# Nanobody mutations against a DUF952 protein

This site posed a mixed chemical problem: aromatic rings and a methionine lay among acidic, basic and amide side chains, so a binder had to cover greasy surface while accommodating polar neighbors. The target was a DUF952 domain-containing protein from a Bacillota bacterium, possibly a single domain of it.

Target sequence: MIYHITMPEIYEPMKEAGEYKIPTMEWEGFIHCLKRNQLLKVANGNYRDAKKIILLCIDETKVTSKVVEEDLYGMGETFVHVYGPINKEAVIRAVEWKPGKEGFTLPAGV

Starting nanobody: QVQLVESGGGLVQAGGSLRLSCAASGSVSSRATRGWYRQAPGKQRELVAAINSRGKIYYADSVKGRFTLSRDNAKNTVYLQMNSLKPEDTAVYYCNVGLFGSYWGQGTQVTVSS

A model of the two together, with the target as the first chain:
């Protein structure tokens, strides 16, 4: 299972279109995905001021685009990069994820 | 460990200029995507400018034509030249690596007086 964090305004048009073409894919050349143990750090680091984010739970074995785990920037940590759109069959859950007063905590069942 | 050090903030009068610097530790690729964000009190952190691994540069509409982002790969440093500063540019400015990770500097205060 790999994960992608996005905003509601980005997610809703993709849900209607039936595929996930994230705007950052065009700019960076890939969709940035996370391992489960990276979720809290990224949510609280990059999205701490958001009222709501969307967590996509993705079965990487069903992703048709190339999936690469790499440390592209020399950060000392690998991330999962998807080089192309994510087909809808690979998205197992889409979770509305809201922070509490102390920040984000993992949603039920994640 | 990734280490990011911002510098160059301060107090300046409207119409003035500041140059922000963000130095990254040597373990960070000199071609890594780098970004500048800002956060004013009571507001959400916003992306101001970014440069990706291919050299493509993004600017927020609110700063286009006034701010210039540049990169010195030899020093593993990005710069934000801020000209024609306005009171609404007052914020803490943060640099970031990767835009999508949790690697942030401590921030540098920019205050623009009217």
């Amino acid at each position: 299972m790999i994960y992608h964090i996005t905003m509601p305004e980005i997610y809703e048009p993709m849900k209607e279109a039936g595929e996930y073409k994230i705007p950052t894919m065009e700019w960076e050349g890939f969709i940035h995905c996370l391992k489960r143990n990276q979720l809290l750090k990224v949510a609280n680091g990059n999205y701490r001021d958001a009222k709501k984010i969307i967590l996509l739970c993705i079965d990487e074995t069903k992703v048709t685009s190339k999936v690469v785990e790499e440390d592209l920037y020399g950060m000392g940590e690998t991330f999962v990069h998807v080089y192309g759109p994510i087909n809808k069959e690979a998205v197992i859950r889409a979770v509305e994820w809201k922070p509490g007063k102390e920040g984000f905590t993992l949603p039920a069942g994640v | 460990q990734v280490q990011l050090v911002e510098s160059g903030g301060g107090l300046v009068q409207a119409g003035g200029s500041l140059r922000l610097s963000c130095a990254a530790s040597g373990s960070v690729s000199s071609r890594a995507t780098r970004g500048w964000y800002r956060q004013a009190p009571g507001k959400q952190r916003e992306l101001v400018a970014a440069i990706n691994s291919r050299g493509k540069i993004y600017y927020a509409d609110s700063v286009k034509g006034r701010f210039t982002l540049s990169r010195d790969n030899a020093k593993n440093t990005v710069y934000l030249q801020m000209n024609s500063l306005k009171p609404e540019d007052t914020a803490v400015y943060y640099c970031n690596v990767g835009l999508f990770g949790s690697y942030w500097g401590q921030g540098t205060q920019v205050t623009v007086s009217s």

Every structure and effect described here came from computer prediction rather than experiment. Numbering is sequential along each chain, with no antibody scheme. Each mutant was compared with the parent sequence, meaning the best binder design up to that point.

## 1. K56W

For the binder carrying K56W, predicted association was on par with the parent sequence. In CDR2, tryptophan rested against target Trp27 as lysine had. Binder Val97 gained contact with target Tyr73, while binder Trp104 lost a hydrogen bond to target Gly45. The mutation was dropped.

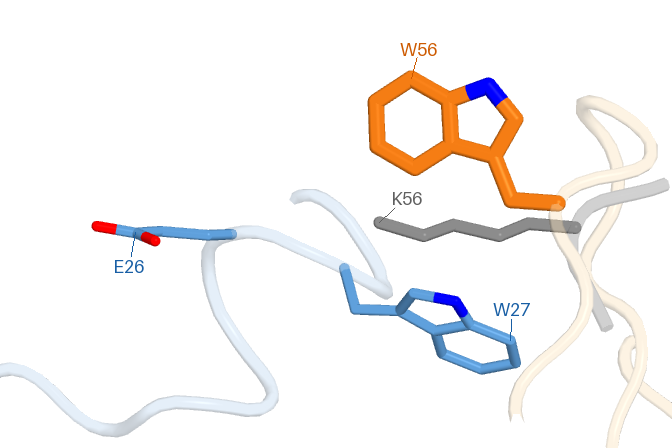
K56W beside target Glu26 and Trp27, with the old side chain gray, the new one orange and target residues blue. The close-ups each come from a single predicted structure, whose polar contacts are dashed; only those that persist from model to model count as bonds in the text.

## 2. Y58W

Given Y58W, the binder was expected to bind about the same. The CDR2 tyrosine had only grazed target Trp27, and the larger ring lay against it more fully. The added contact brought no evident benefit, and tyrosine stayed.

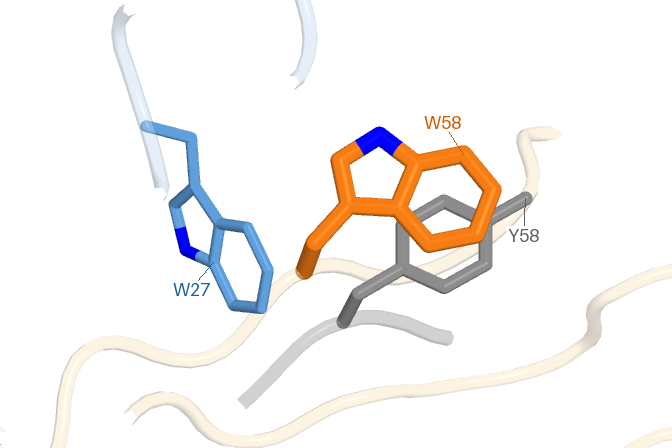
Y58W beside target Trp27.

## 3. A32T+G101Y+Y103I

Predicted affinity for A32T+G101Y+Y103I was compromised, and the mutant could not be placed reliably. CDR1 Ala32 had touched target Tyr73. In CDR3, the Gly101 backbone had bonded to target Asn46, while Tyr103 had covered target Met75 and Phe79 and hydrogen-bonded to Glu77. Isoleucine lacks that hydroxyl, but no single mutation could be blamed.

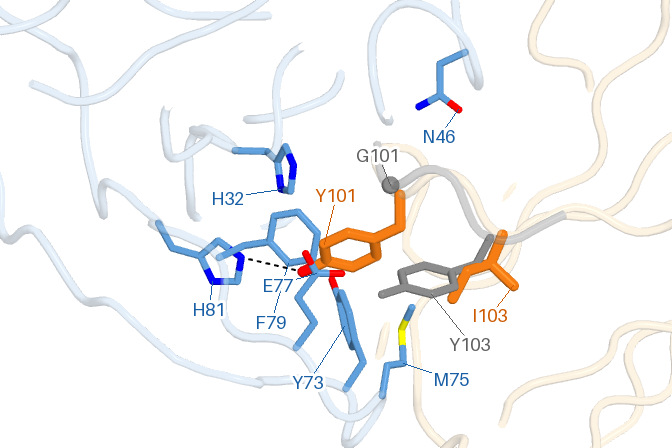
G101Y and Y103I among target Asn46, Met75, Glu77 and Phe79.

## 4. V97W

V97W, in CDR3, disfavored binding in the model and left the arrangement of the complex uncertain. Valine had sat against target Met75, in a space perhaps too small for an indole ring.

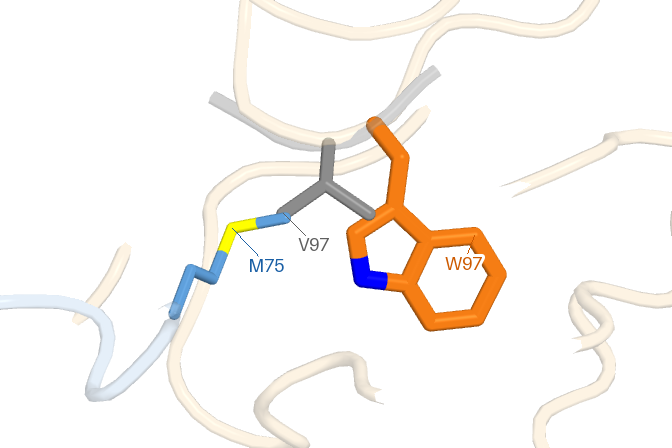
V97W beside target Met75.

## 5. N52D+Y58V+V97I

According to the prediction, N52D+Y58V+V97I made the binder far worse at holding the target, with no dependable binding geometry. CDR2 Asn52 had lain against target Trp27 and hydrogen-bonded to its backbone. Aspartate lacks the amide donor and might repel target Glu28. The binder's light Tyr58 contact with Trp27 and its Val97 contact with target Met75 were also at stake, so the cause remained open.

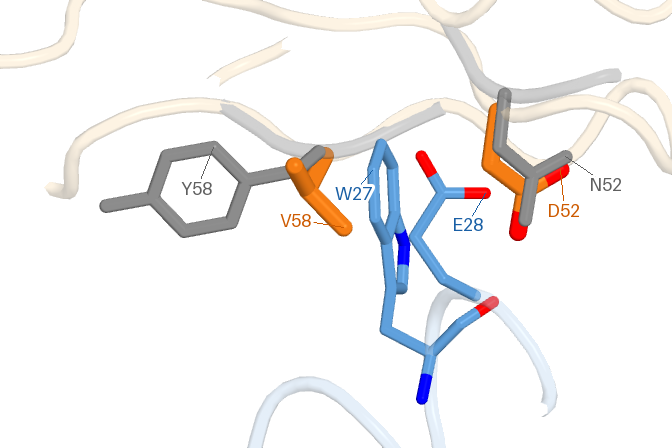
N52D and Y58V near target Trp27 and Glu28, with the mutant laid onto the parent's binding position.

## 6. S102G

With S102G, the binder ended up binding better in the model. The CDR3 serine had leaned on target Lys41, whereas glycine made a backbone hydrogen bond to target Asn46. Binder Phe100 and Trp104 lost their bonds to Asn46, and Trp104 settled against target Gly45. Removing the side chain may have let the loop fit more comfortably. This mutant became the parent sequence.

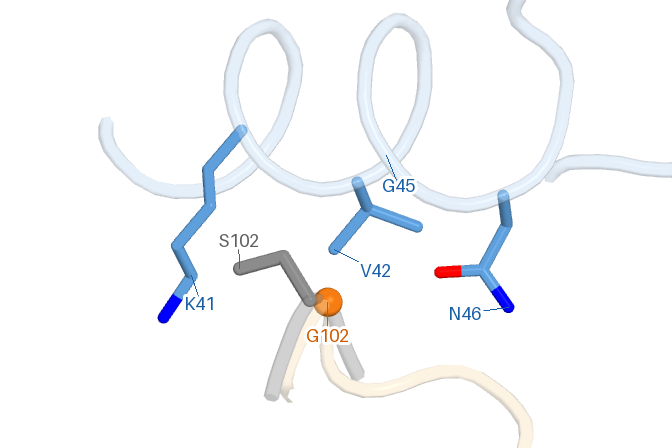
S102G beside target Lys41, Val42, Gly45 and Asn46.

## 7. I51T+N96H+Y103M

For I51T+N96H+Y103M, predicted association was disfavored relative to the parent sequence, and the binder sat differently. Its Tyr103 had hydrogen-bonded to target Lys41 and Glu77 and covered Met75 and Phe79, whereas methionine lay against target Asn46. Binder position 96 went from brushing Asn46 to contacting target Thr24, while position 51 stayed marginal to target Trp27. Losing the tyrosine plausibly mattered, though it was not tested alone.

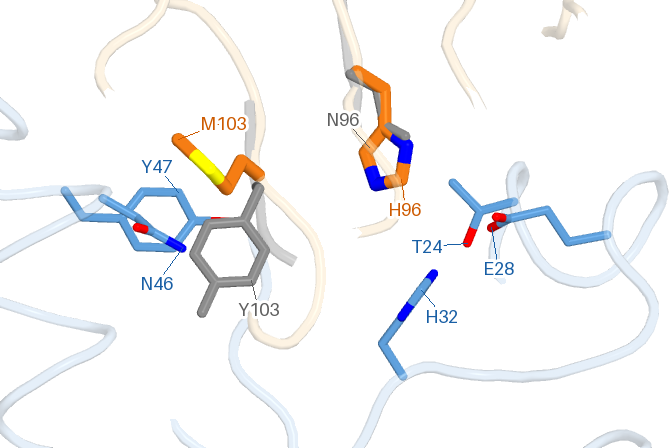
Y103M and N96H near target Thr24, His32 and Asn46, with the old binder laid onto the new binding position.

## 8. R54K+Y58I+F100G

Given R54K+Y58I+F100G, the binder was expected to bind far worse, and no trustworthy complex emerged. In the parent sequence, Arg54 had bonded to the backbone of target Trp27 and Tyr58 had rested against that residue. CDR3 Phe100 had covered target Thr24 and His32. Removing two rings together probably cost substantial contact surface.

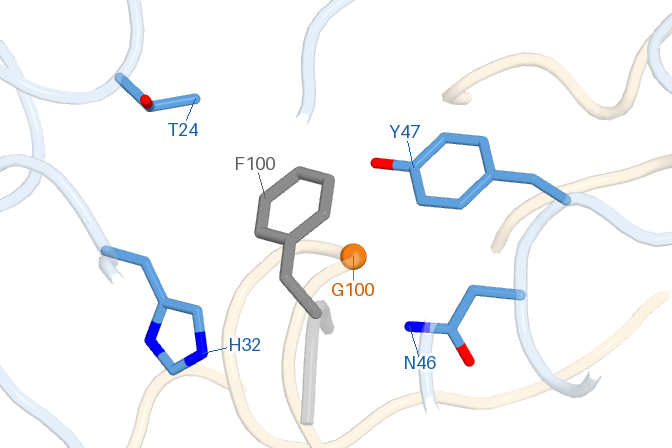
F100G beside target Thr24, His32, Asn46 and Tyr47.

## 9. S27N+F100I+G101P

Computed affinity for S27N+F100I+G101P was compromised. Isoleucine only skimmed target His32 and its neighbors, where phenylalanine had made firm contact and a backbone hydrogen bond. Proline reached target Leu34, Val42 and Phe79, filling space that glycine had left, while CDR1 position 27 remained peripheral. Losing the aromatic ring may have outweighed the new contacts, but the effects were not separated.

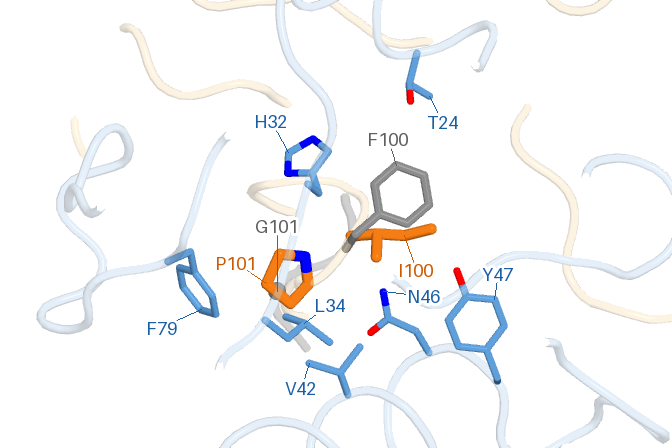
F100I and G101P among target His32, Leu34, Val42 and Phe79.

## 10. T33V

T33V, in CDR1, disfavored predicted binding. Valine still touched target Trp27 and Glu28, but lost threonine's hydrogen bonds to Glu28 and Tyr73 and its packing against Tyr73. Because the two side chains are similar in shape, the hydroxyl was the likely difference.

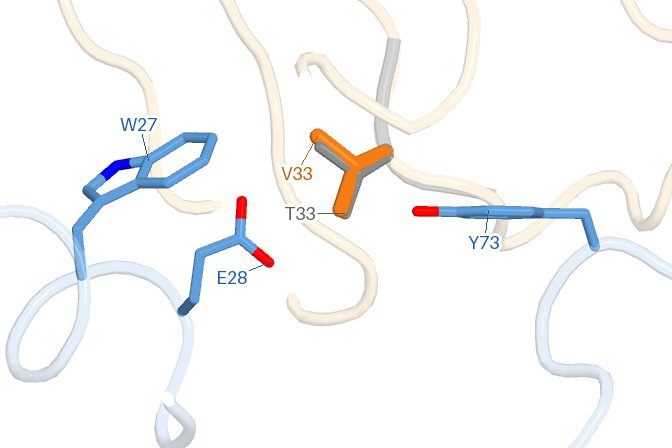
T33V among target Trp27, Glu28 and Tyr73.

## 11. A50V

According to the prediction, A50V made the binder far worse at holding the target, and its placement became unreliable. The CDR2 alanine had sat directly against target Trp27, apparently leaving no room for two more methyl groups.

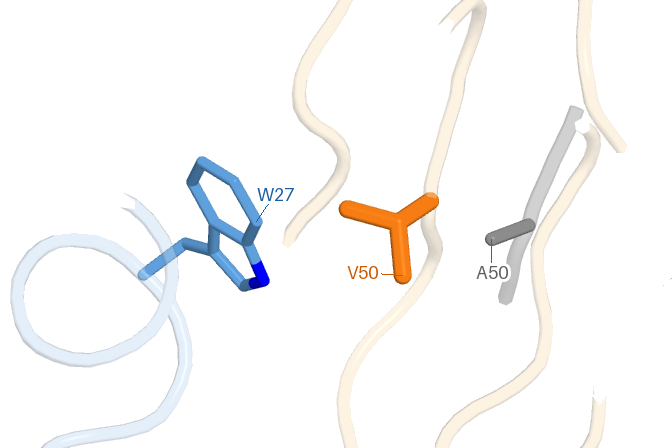
A50V beside target Trp27.

## 12. G101T

With G101T, the binder ended up with stronger predicted binding. Glycine had only brushed its surroundings, while threonine nestled against target Met75 and Phe79. Binder Phe100 traded target Thr24 for Tyr47, and hydrogen bonds from binder Gly102 and Trp104 disappeared. Filling the gap with a compact side chain seemingly outweighed those losses. The mutation joined S102G in the parent sequence.

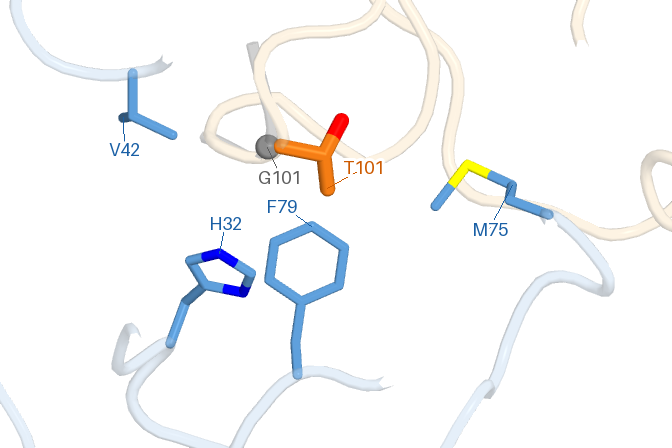
G101T among target His32, Val42, Met75 and Phe79.

## 13. G102E

For the binder carrying G102E, modelled association was strongly disfavored. Where glycine had made little contact, glutamate pressed against target Lys41 and Val42 and formed a salt bridge with Lys41. It also approached the negative charge of target Glu77, and binder Leu99 and Phe100 lost backbone bonds to target Asn46 and His32, respectively, although Phe100 gained one to Asn46. Repulsion and crowding probably overrode the salt bridge.

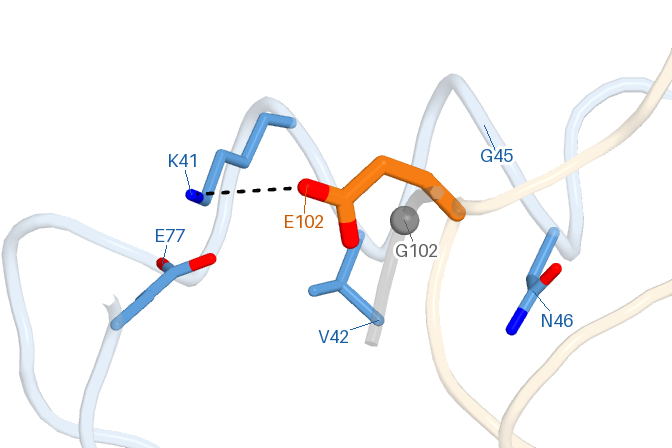
G102E near target Lys41, Val42 and Glu77.

## 14. L99D

Given L99D, the binder was expected to bind far worse. The CDR3 leucine had rested on target Trp27, with its backbone bonded to target Asn46. Aspartate kept neither contact and sat near target Glu28, while binder Thr33 also lost its packing on Trp27. Exchanging nonpolar contact for charge repulsion likely explained the drop.

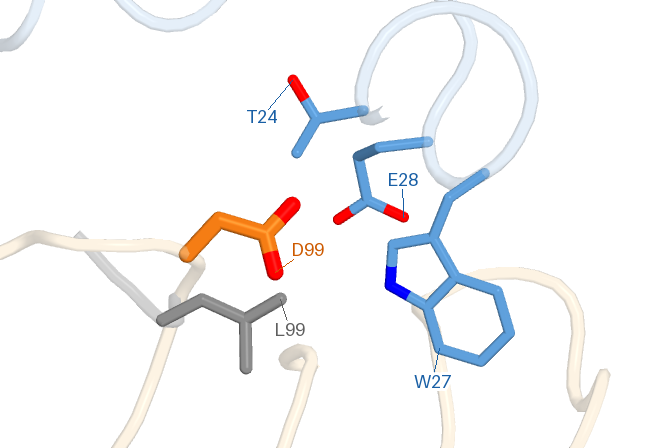
L99D near target Thr24, Trp27 and Glu28.

## 15. K56S

Predicted affinity for K56S was essentially unaltered. Serine kept lysine's contact with target Trp27 and added a hydrogen bond to it. With lysine, tryptophan and serine faring alike, this position appeared tolerant. The parent sequence kept lysine.

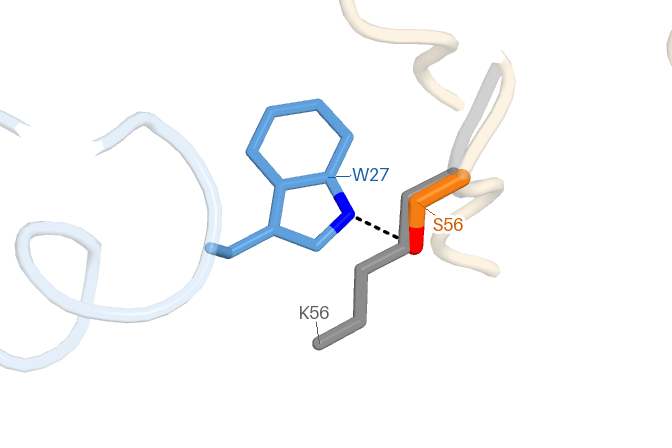
K56S beside target Trp27.

## 16. S27Y+S53I+K56S

S27Y+S53I+K56S favored binding in the model. CDR2 Ser53 had made no lasting contact, whereas isoleucine lay against target Leu72 and Tyr73. Binder Tyr27, like the serine before it, only skirted the loop around target Gly74, and binder Ser56 hydrogen-bonded to target Trp27. Binder Arg54 gained a bond to the target Glu28 backbone as Thr33 lost its bond to that residue.

K56S alone had been neutral, and the new hydrophobic contact made S53I a plausible contributor, but it was not isolated from S27Y. All three entered the parent sequence.

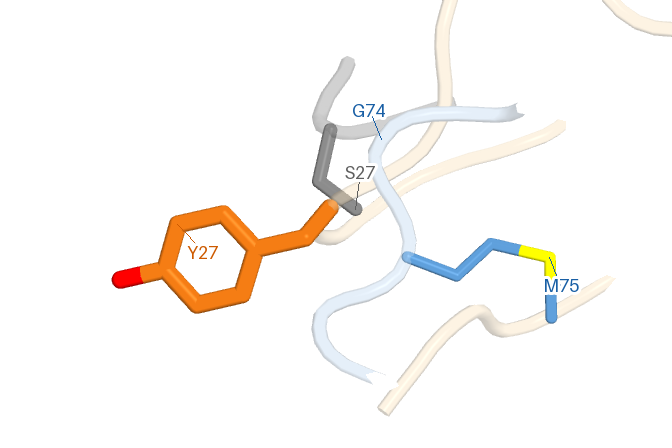
S27Y beside target Gly74 and Met75.

## 17. T33K+I51T+L99Q

According to the prediction, T33K+I51T+L99Q made the binder far worse at holding the target, and no credible complex was obtained. Binder Thr33 had fitted against target Trp27 and Tyr73, Ile51 had grazed Trp27, and the Leu99 backbone had bonded to target Asn46. A long, charged lysine might fit poorly between those rings, though any of the three could have contributed.

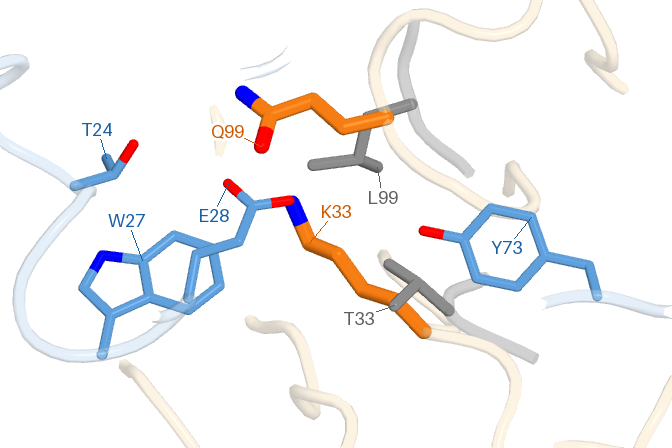
T33K and L99Q near target Thr24, Trp27, Glu28 and Tyr73.

## What the target favored

The best design carried S27Y+S53I+K56S+G101T+S102G. It was predicted to bind far better than the starting nanobody, with a confidently modelled interface.

Final nanobody: QVQLVESGGGLVQAGGSLRLSCAASGYVSSRATRGWYRQAPGKQRELVAAINIRGSIYYADSVKGRFTLSRDNAKNTVYLQMNSLKPEDTAVYYCNVGLFTGYWGQGTQVTVSS

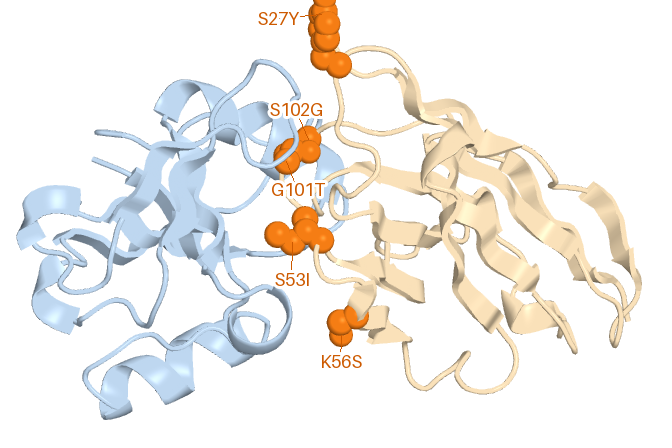
The final complex, with the target pale blue, the binder pale orange and side chains that differ from the start as orange spheres.

Around target Trp27, the predictions favored a small alanine at binder position 50, leucine over aspartate at 99, and threonine over valine at 33, although that hydroxyl's hydrogen bonds did not persist in the final model. Binder Asn52 and Arg54 held the target backbone there, while position 56 tolerated varied side chains and 58 accepted either tyrosine or tryptophan.

Along target Leu72, Tyr73, Met75 and Phe79, the predictions favored compact side chains at binder Val97 and Thr101 and, more tentatively, a hydrophobic residue at 53. Glycine suited binder position 102, near target Asn46. The binder's aromatic Phe100, on target His32, and Tyr103, on target Met75 and Glu77, appeared worth keeping, though they were only replaced in combinations.

The clearest things to avoid were extra bulk at binder positions 50 and 97, and acidic side chains at 99 and 102, where they faced target Glu28 and Glu77.